# Nanobody mutations at a recombinase interface

The target is a recombinase family protein from unclassified Streptosporangium.

Target sequence, possibly a single domain: MRRTIAYARVSTRDQNPQLQLDALAEDGYDVLVQEKISSRLRGDRPEFAAALASLRPGDTLKFWKSDRWGRSAAHVLTVVTELRERGVKVVSLAENFDLDTKEGRFMFAVLAAAAEYELVAHGAARRAPG

Starting nanobody, numbered sequentially along the chain: QVQLVETGGGLVQAGGSLRLSCAASGNTFIILGMGWYRQAPGKQRELVAAILVNGRTDYADSVQGRFTISRDNAKNAVYLQMNSLTPEDTAVYFCNAVALTPGPGFTLEFYWGQGTQVTVSS

In silico complex, binder last:
Amino acid sequence: MRRTIAYARVSTRDQNPQLQLDALAEDGYDVLVQEKISSRLRGDRPEFAAALASLRPGDTLKFWKSDRWGRSAAHVLTVVTELRERGVKVVSLAENFDLDTKEGRFMFAVLAAAAEYELVAHGAARRAPG
Amino acid sequence: QVQLVETGGGLVQAGGSLRLSCAASGNTFIILGMGWYRQAPGKQRELVAAILVNGRTDYADSVQGRFTISRDNAKNAVYLQMNSLTPEDTAVYFCNAVALTPGPGFTLEFYWGQGTQVTVSS
Repeated sequence: MRRTIAYARVSTRDQNPQLQLDALAEDGYDVLVQEKISSRLRGDRPEFAAALASLRPGDTLKFWKSDRWGRSAAHVLTVVTELRERGVKVVSLAENFDLDTKEGRFMFAVLAAAAEYELVAHGAARRAPG
Repeated sequence: QVQLVETGGGLVQAGGSLRLSCAASGNTFIILGMGWYRQAPGKQRELVAAILVNGRTDYADSVQGRFTISRDNAKNAVYLQMNSLTPEDTAVYFCNAVALTPGPGFTLEFYWGQGTQVTVSS
């Protein structure tokens, strides 16, 4: 009983809201979870949180780009790492998180390096990770 | 926005060497990594070598031991020393950079050069 859950965040202000949805549909999923956040840039993501909570080992979380839910490199890395430890596959259409490819391993290494950079630079500036 | 300027391509005999250079310019970006991809006619683009802001490097298996990537942090420049070249290395080589874009939220941007031809004759 392995499921692919796609997550999308769109608003009525997006110039091409259907582009994200079309890309996800073309790539394929079993369940689509949409976030309806019309005006807030830093608001809660209750539908994302619900999607995360529902994922089981063997499931796949799919999204167009990590900036649909991520607040920082450290936040994205934390979520991706926790899902991977839980046995959940993570697929981004714009970022390659497929660790079976060199490109995916490179993307993961970029996120790790960015998180280390943010910790050193932003820790000195007293900014908390999200 | 980041602009990538590539130099160093050309024609070389098999067994020879070339050095590719790429410099990133632009304001208010943090370059997280730079590297080289290549694309031969009729083939998919592949990662050749990359170097991250923390100094970590990665190489394609086909170039391991023959190519060396290095970086000049002060110039945001990356270099690819290519030794023991074979005709199979013939391709267009593209410089790539991954940067954090300042602004609200979290955004990674990917930048590509226009490419430089490397041709290795037998």

All complexes here are computer models, and all binding outcomes are predictions drawn from them rather than measurements.

## CDR1 and the flanks of CDR3

The first variant combines p.Leu32Met in CDR1 with p.Leu108Asp in CDR3. Binder Leu32 rests against target Val110 and Ala114, while Leu108 grazes target Lys65, Met107 and Leu111. Predicted binding is weaker. The variant has no reliable modeled placement. Charge near nonpolar residues may be costly, but the mutations' effects cannot be separated.

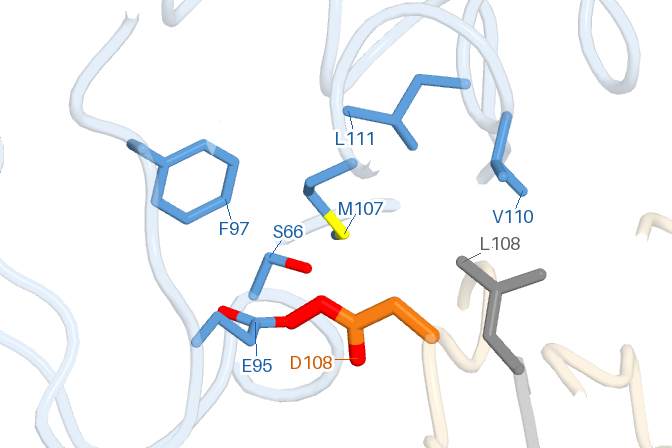
The p.Leu108Asp mutation near target Met107 and Leu111, with the old side chain gray, the new one orange and target residues blue. Dashes in these pictures mark polar contacts in a single prediction; a bond that most other predictions lack is treated as absent in the text.

The mutation p.Asn96His changes a CDR3 residue without lasting target contact. The predicted effect is negative. The docking becomes uncertain, and the contacts offer no explanation.

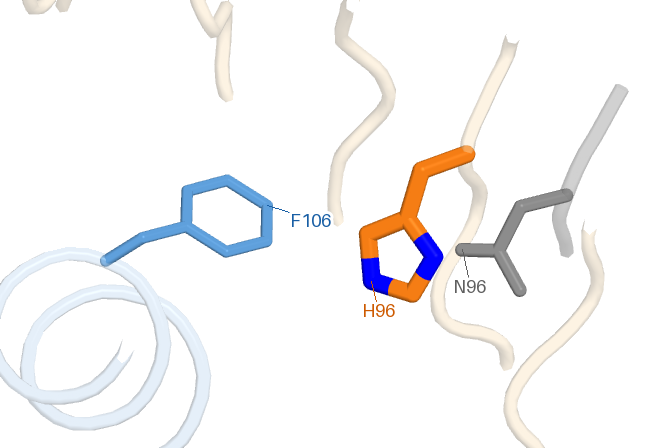
The p.Asn96His mutation with target Phe106.

Next, p.Leu108Arg alone replaces the leucine that skims target Lys65, Met107 and Leu111. This variant is expected to be a weaker binder. No dependable complex emerges. With aspartate also faring poorly, this partly nonpolar site may disfavor either charge.

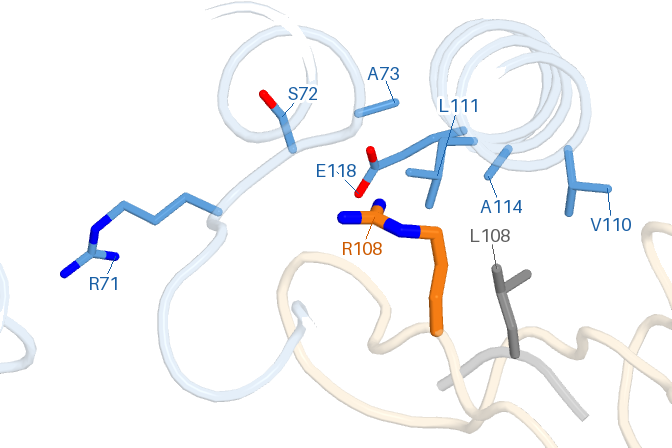
The p.Leu108Arg mutation with target Val110, Leu111 and Ala114.

## CDR2 against the target helix

Binder Leu52 lies on a helical patch formed by target Phe106, Ala109 and Val110. With p.Leu52Lys, predicted binding is weaker. The model cannot place the nanobody with confidence, plausibly because the patch offers no partner for a charged amine.

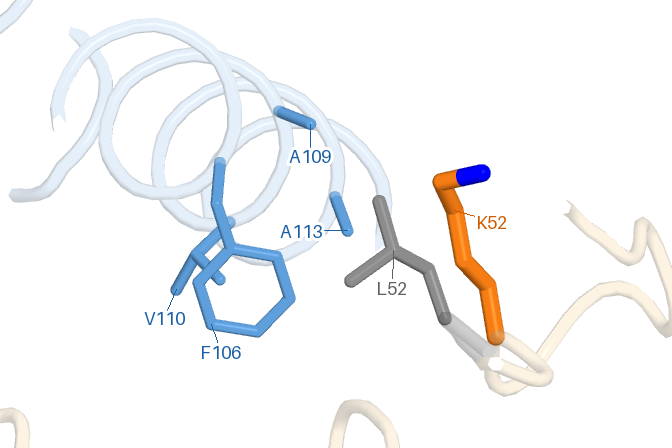
The p.Leu52Lys mutation with target Phe106, Ala109 and Val110.

The mutation p.Leu52Trp offers the same patch a large aromatic group instead of leucine. The predicted effect is negative. The binding geometry is again unresolved, suggesting that size matters here as well as hydrophobicity.

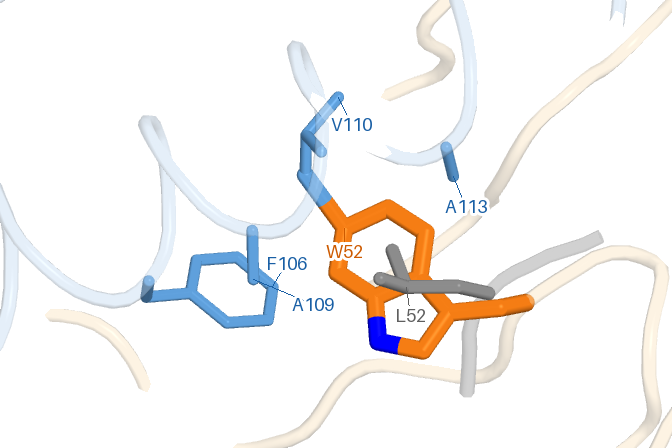
The p.Leu52Trp mutation with target Phe106, Ala109 and Val110.

## The middle of CDR3

The binder has its own Phe106, which sits against target loop residues Arg71 and Ser72 and helical Ala73 and Val76. The p.Phe106Pro variant is expected to be a weaker binder. Its placement is uncertain. Proline removes the aromatic ring and constrains the backbone, and either could matter.

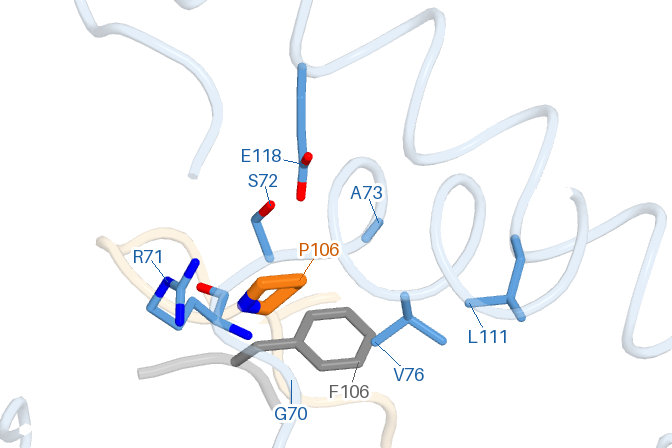
The p.Phe106Pro variant overlaid on the earlier design's pose, with target Arg71, Ser72, Ala73 and Val76.

With p.Phe106Leu, an aliphatic side chain replaces the ring at that loop and helix. Predicted binding is weaker. No trustworthy arrangement is found, so hydrophobicity alone appears insufficient.

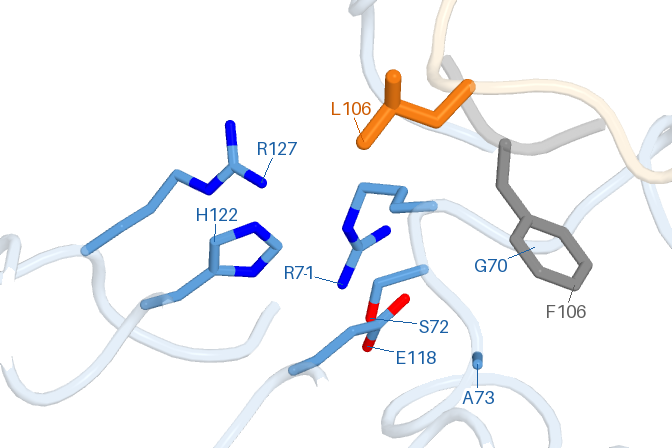
The p.Phe106Leu variant overlaid on the earlier design's pose, with target Arg71, Ser72 and Ala73.

The mutation p.Phe106Ser exchanges the same ring for a small polar group. The predicted effect is negative. This complex is also poorly defined. Together, these substitutions suggest that the site needs phenylalanine's broad surface.

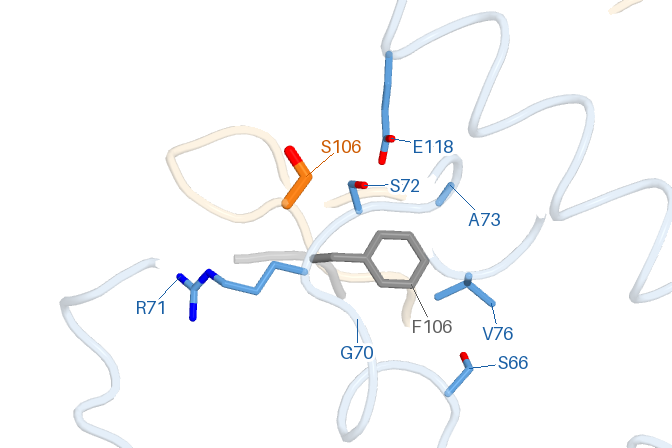
The p.Phe106Ser mutation with target Arg71, Ser72, Ala73 and Val76.

Neighboring binder Thr107 only brushes target Asp67. With p.Thr107Gly, predicted binding is stronger, and this variant becomes the working design. Glycine lightly touches target Arg40 and Asp67. Binder Phe106 gains contact with target Gly70, and framework Leu47 with target Phe106. Removing the side chain may let the loop settle more comfortably.

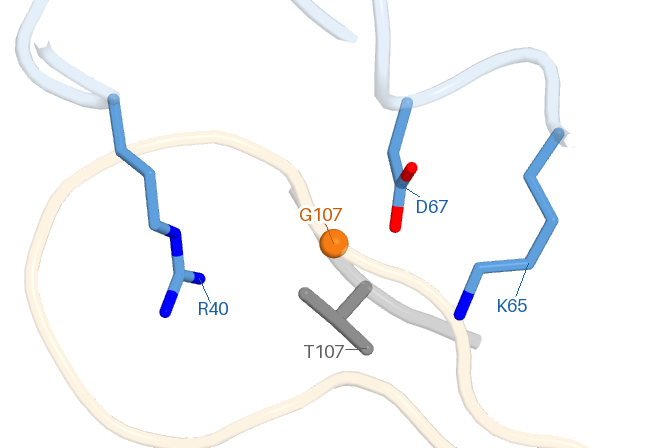
The p.Thr107Gly mutation with target Arg40, Lys65 and Asp67.

In this background, p.Phe106Leu replaces a ring that spans target Asp67, Gly70 through Ala73, and Val76. The variant is expected to be a weaker binder than the working design. Leucine reaches only Asp67, Ser72 and Ala73. Binder Leu108 gains contact with target Val110 but loses its backbone hydrogen bond to target Lys65. The smaller side chain probably covers the site less well.

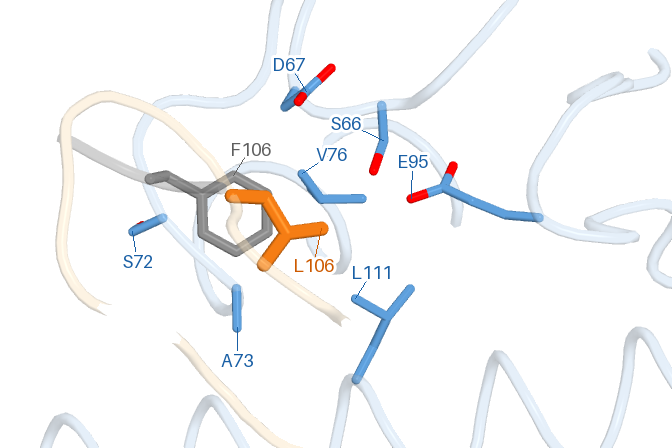
The p.Phe106Leu mutation with target Asp67, Ser72, Ala73 and Val76.

## The helical face and its neighboring loops

Two CDR3 mutations come together in p.Val98Ile and p.Leu100Ile. Binder Val98 contacts target Val110, and Leu100 contacts target Tyr117. The predicted effect is negative. Both contacts persist and Ile98 adds target Phe106, but binder Leu32 loses target Val110 and binder Phe106 loses target Gly70. Those losses may outweigh the gain, though neither mutation can be singled out.

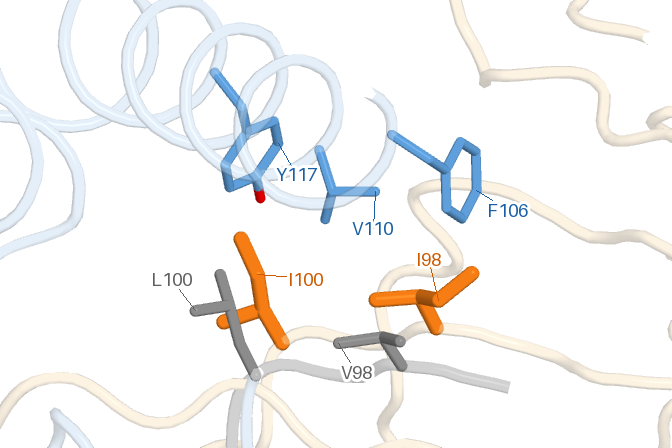
The p.Val98Ile and p.Leu100Ile mutations with target Phe106, Val110 and Tyr117.

Another variant pairs p.Leu32Ala with p.Phe110Trp. Binder Leu32 covers target Val110 and Ala114, while Phe110 in CDR3 meets target Lys65, Ala94, Glu95 and Met107. Predicted binding is weaker. Alanine scarcely reaches its partners, tryptophan retains only Met107, and binder Leu108 loses its backbone hydrogen bond to Lys65. A poorer fit at either site could be responsible.

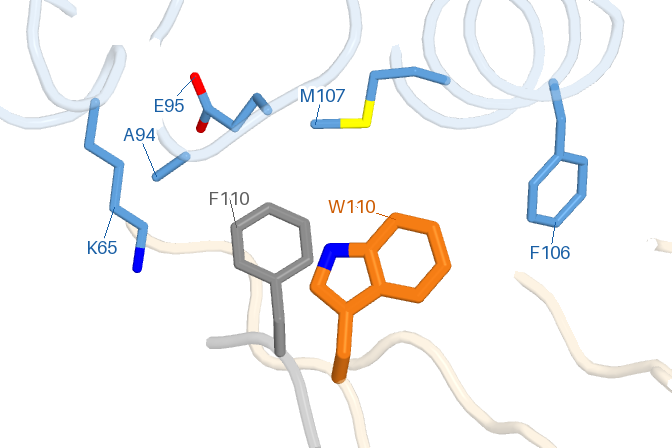
The p.Phe110Trp mutation with target Lys65, Ala94, Glu95 and Met107.

The mutation p.Leu52Trp returns, now alongside Gly107, with binder Leu52 still on target Phe106, Ala109 and Val110. This variant is expected to be a much weaker binder. It has no convincing docked arrangement, again consistent with tryptophan being too bulky.

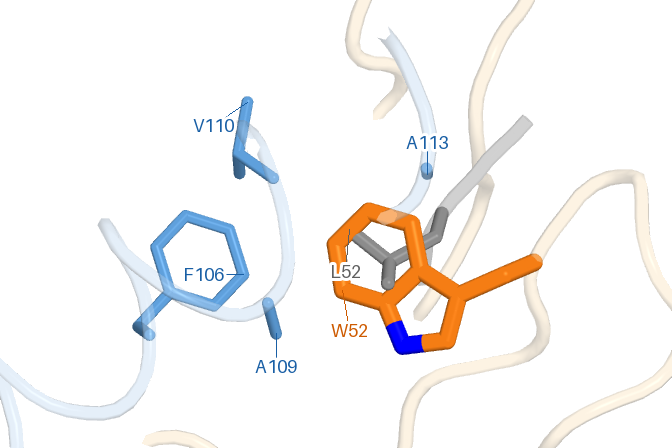
The p.Leu52Trp mutation beside target Phe106, Ala109 and Val110.

With p.Gly107Gln, a side chain is added where binder glycine grazes target Arg40 and Asp67. The predicted effect is negative. Glutamine makes no persistent target contact, so it may sacrifice glycine's backbone freedom for nothing in return.

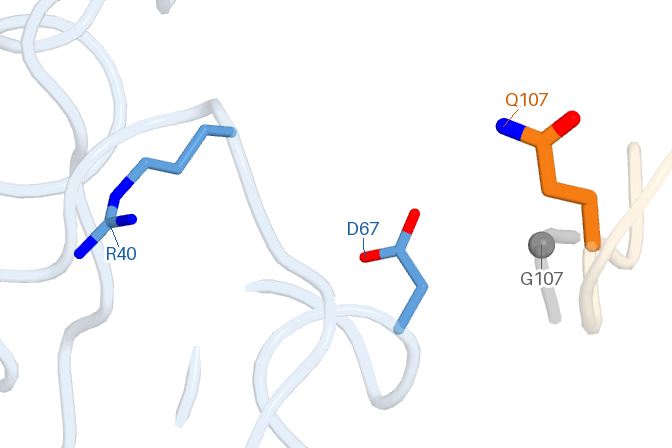
The p.Gly107Gln mutation with target Arg40 and Asp67.

## CDR2 and CDR3 around target Phe106 and Asp67

The mutation p.Asp58Phe alters CDR2. Binder Asp58 forms a salt bridge with target Lys102 in the starting model but has no stable contact in the working design. Predicted binding is stronger, and the mutation is carried forward. Phe58 lies against target Arg105, Phe106 and Ala109, although binder Leu47 loses target Phe106. The ring probably buries helical surface that aspartate leaves unused.

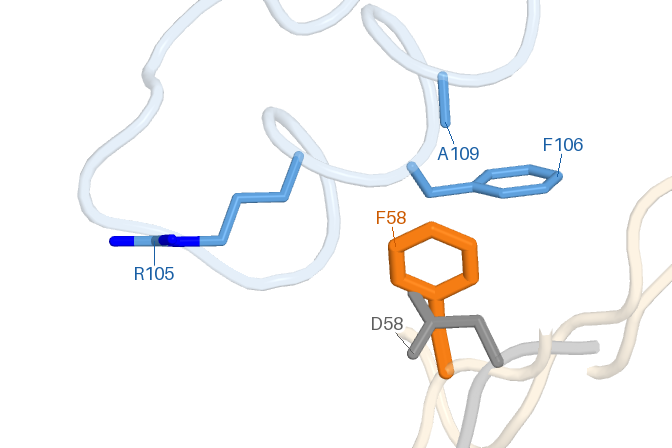
The p.Asp58Phe mutation with target Arg105, Phe106 and Ala109.

Next, p.Val98Ile is paired with p.Thr101Arg in CDR3. Binder Val98 touches target Val110, whereas Thr101 has no regular partner. The predicted effect is positive, and both mutations join the working design. Ile98 adds target Phe106. Arg101 forms a salt bridge with target Asp67, despite the nearby positive charges of target Lys65 and Arg68, while binder Leu108 loses its backbone hydrogen bond to Lys65. Either new contact may help, but neither mutation is tested alone.

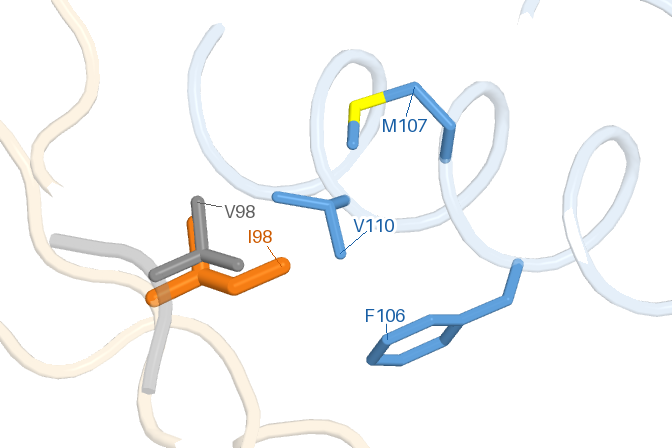
The p.Val98Ile mutation with target Phe106, Met107 and Val110.

The following variant carries p.Ala50Leu in CDR2 and p.Gly107Asp. Binder Ala50 contacts target Phe106, and Gly107 lightly meets target Asp67. It is expected to be a weaker binder. Leu50 keeps the same partner, while Asp107 brings negative charge close to Asp67. Binder Arg101 loses its salt bridge, although the Leu108 hydrogen bond returns. Repulsion is a plausible cause, but Leu50 may contribute.

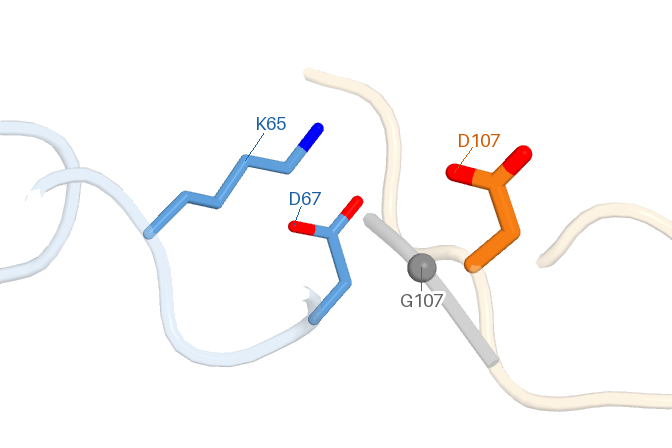
The p.Gly107Asp mutation with target Lys65 and Asp67.

The mutations p.Phe58Leu and p.Leu100Tyr replace binder residues resting, respectively, on target Arg105, Phe106 and Ala109 and on target Tyr117. Predicted binding is weaker. Leu58 keeps only Phe106, whereas Tyr100 contacts target Ala114, Tyr117 and Glu118 and hydrogen-bonds to Glu118. Binder Phe106 trades target Leu111 for Gly70, binder Phe110 gains target Lys65, and binder Tyr59 loses its backbone hydrogen bond to target Lys102. The losses around CDR2 may outweigh the gains, though the pairing leaves this uncertain.

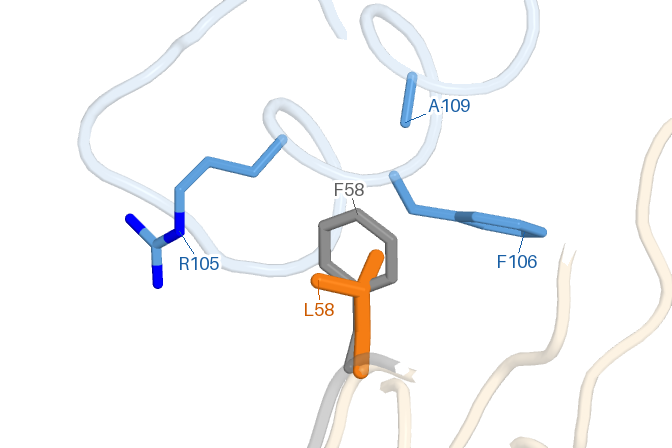
The p.Phe58Leu mutation with target Arg105, Phe106 and Ala109.

## The whole interface

The best design carries p.Asp58Phe, p.Val98Ile, p.Thr101Arg and p.Thr107Gly. Its interface is modeled with confidence, and it is expected to be a much stronger binder than the starting nanobody.

Final sequence: QVQLVETGGGLVQAGGSLRLSCAASGNTFIILGMGWYRQAPGKQRELVAAILVNGRTFYADSVQGRFTISRDNAKNAVYLQMNSLTPEDTAVYFCNAIALRPGPGFGLEFYWGQGTQVTVSS

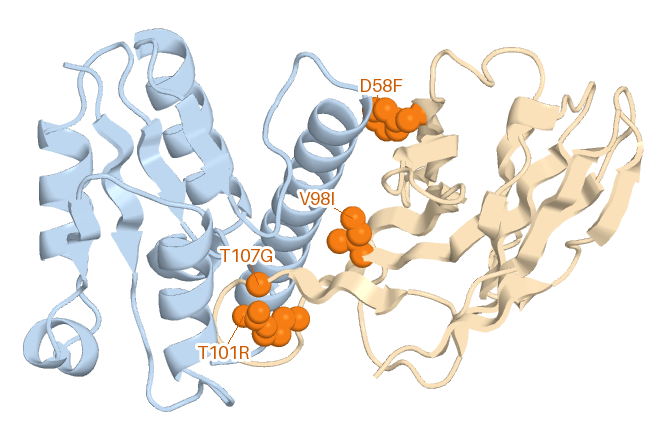
The final complex, with the target pale blue, the binder pale orange and side chains that differ from the start as orange spheres.

The predictions favor nonpolar coverage of the target helix from Phe106 to Tyr117. Binder Leu32, Ala50, Leu52, Phe58 and Ile98 cover the patch around target Phe106 and Val110, with a medium aliphatic side chain preferred at 52 and an aromatic ring at 58. Binder Ile30 and Leu100 meet target Tyr117, while Leu108 and Phe110 meet target Leu111 and Met107. Target Lys102 takes a backbone hydrogen bond from binder Tyr59 and a salt bridge from Asp61.

Near target Asp67 and Ser72, the models favor phenylalanine at binder position 106 and glycine at 107. Arginine at 101 suits Asp67, though its benefit is seen only together with Ile98. They disfavor lysine or tryptophan at 52, smaller residues at 106, histidine at 96, charge at 108 and added side chains at 107, with the evidence against aspartate at those last two sites coming only from paired mutations.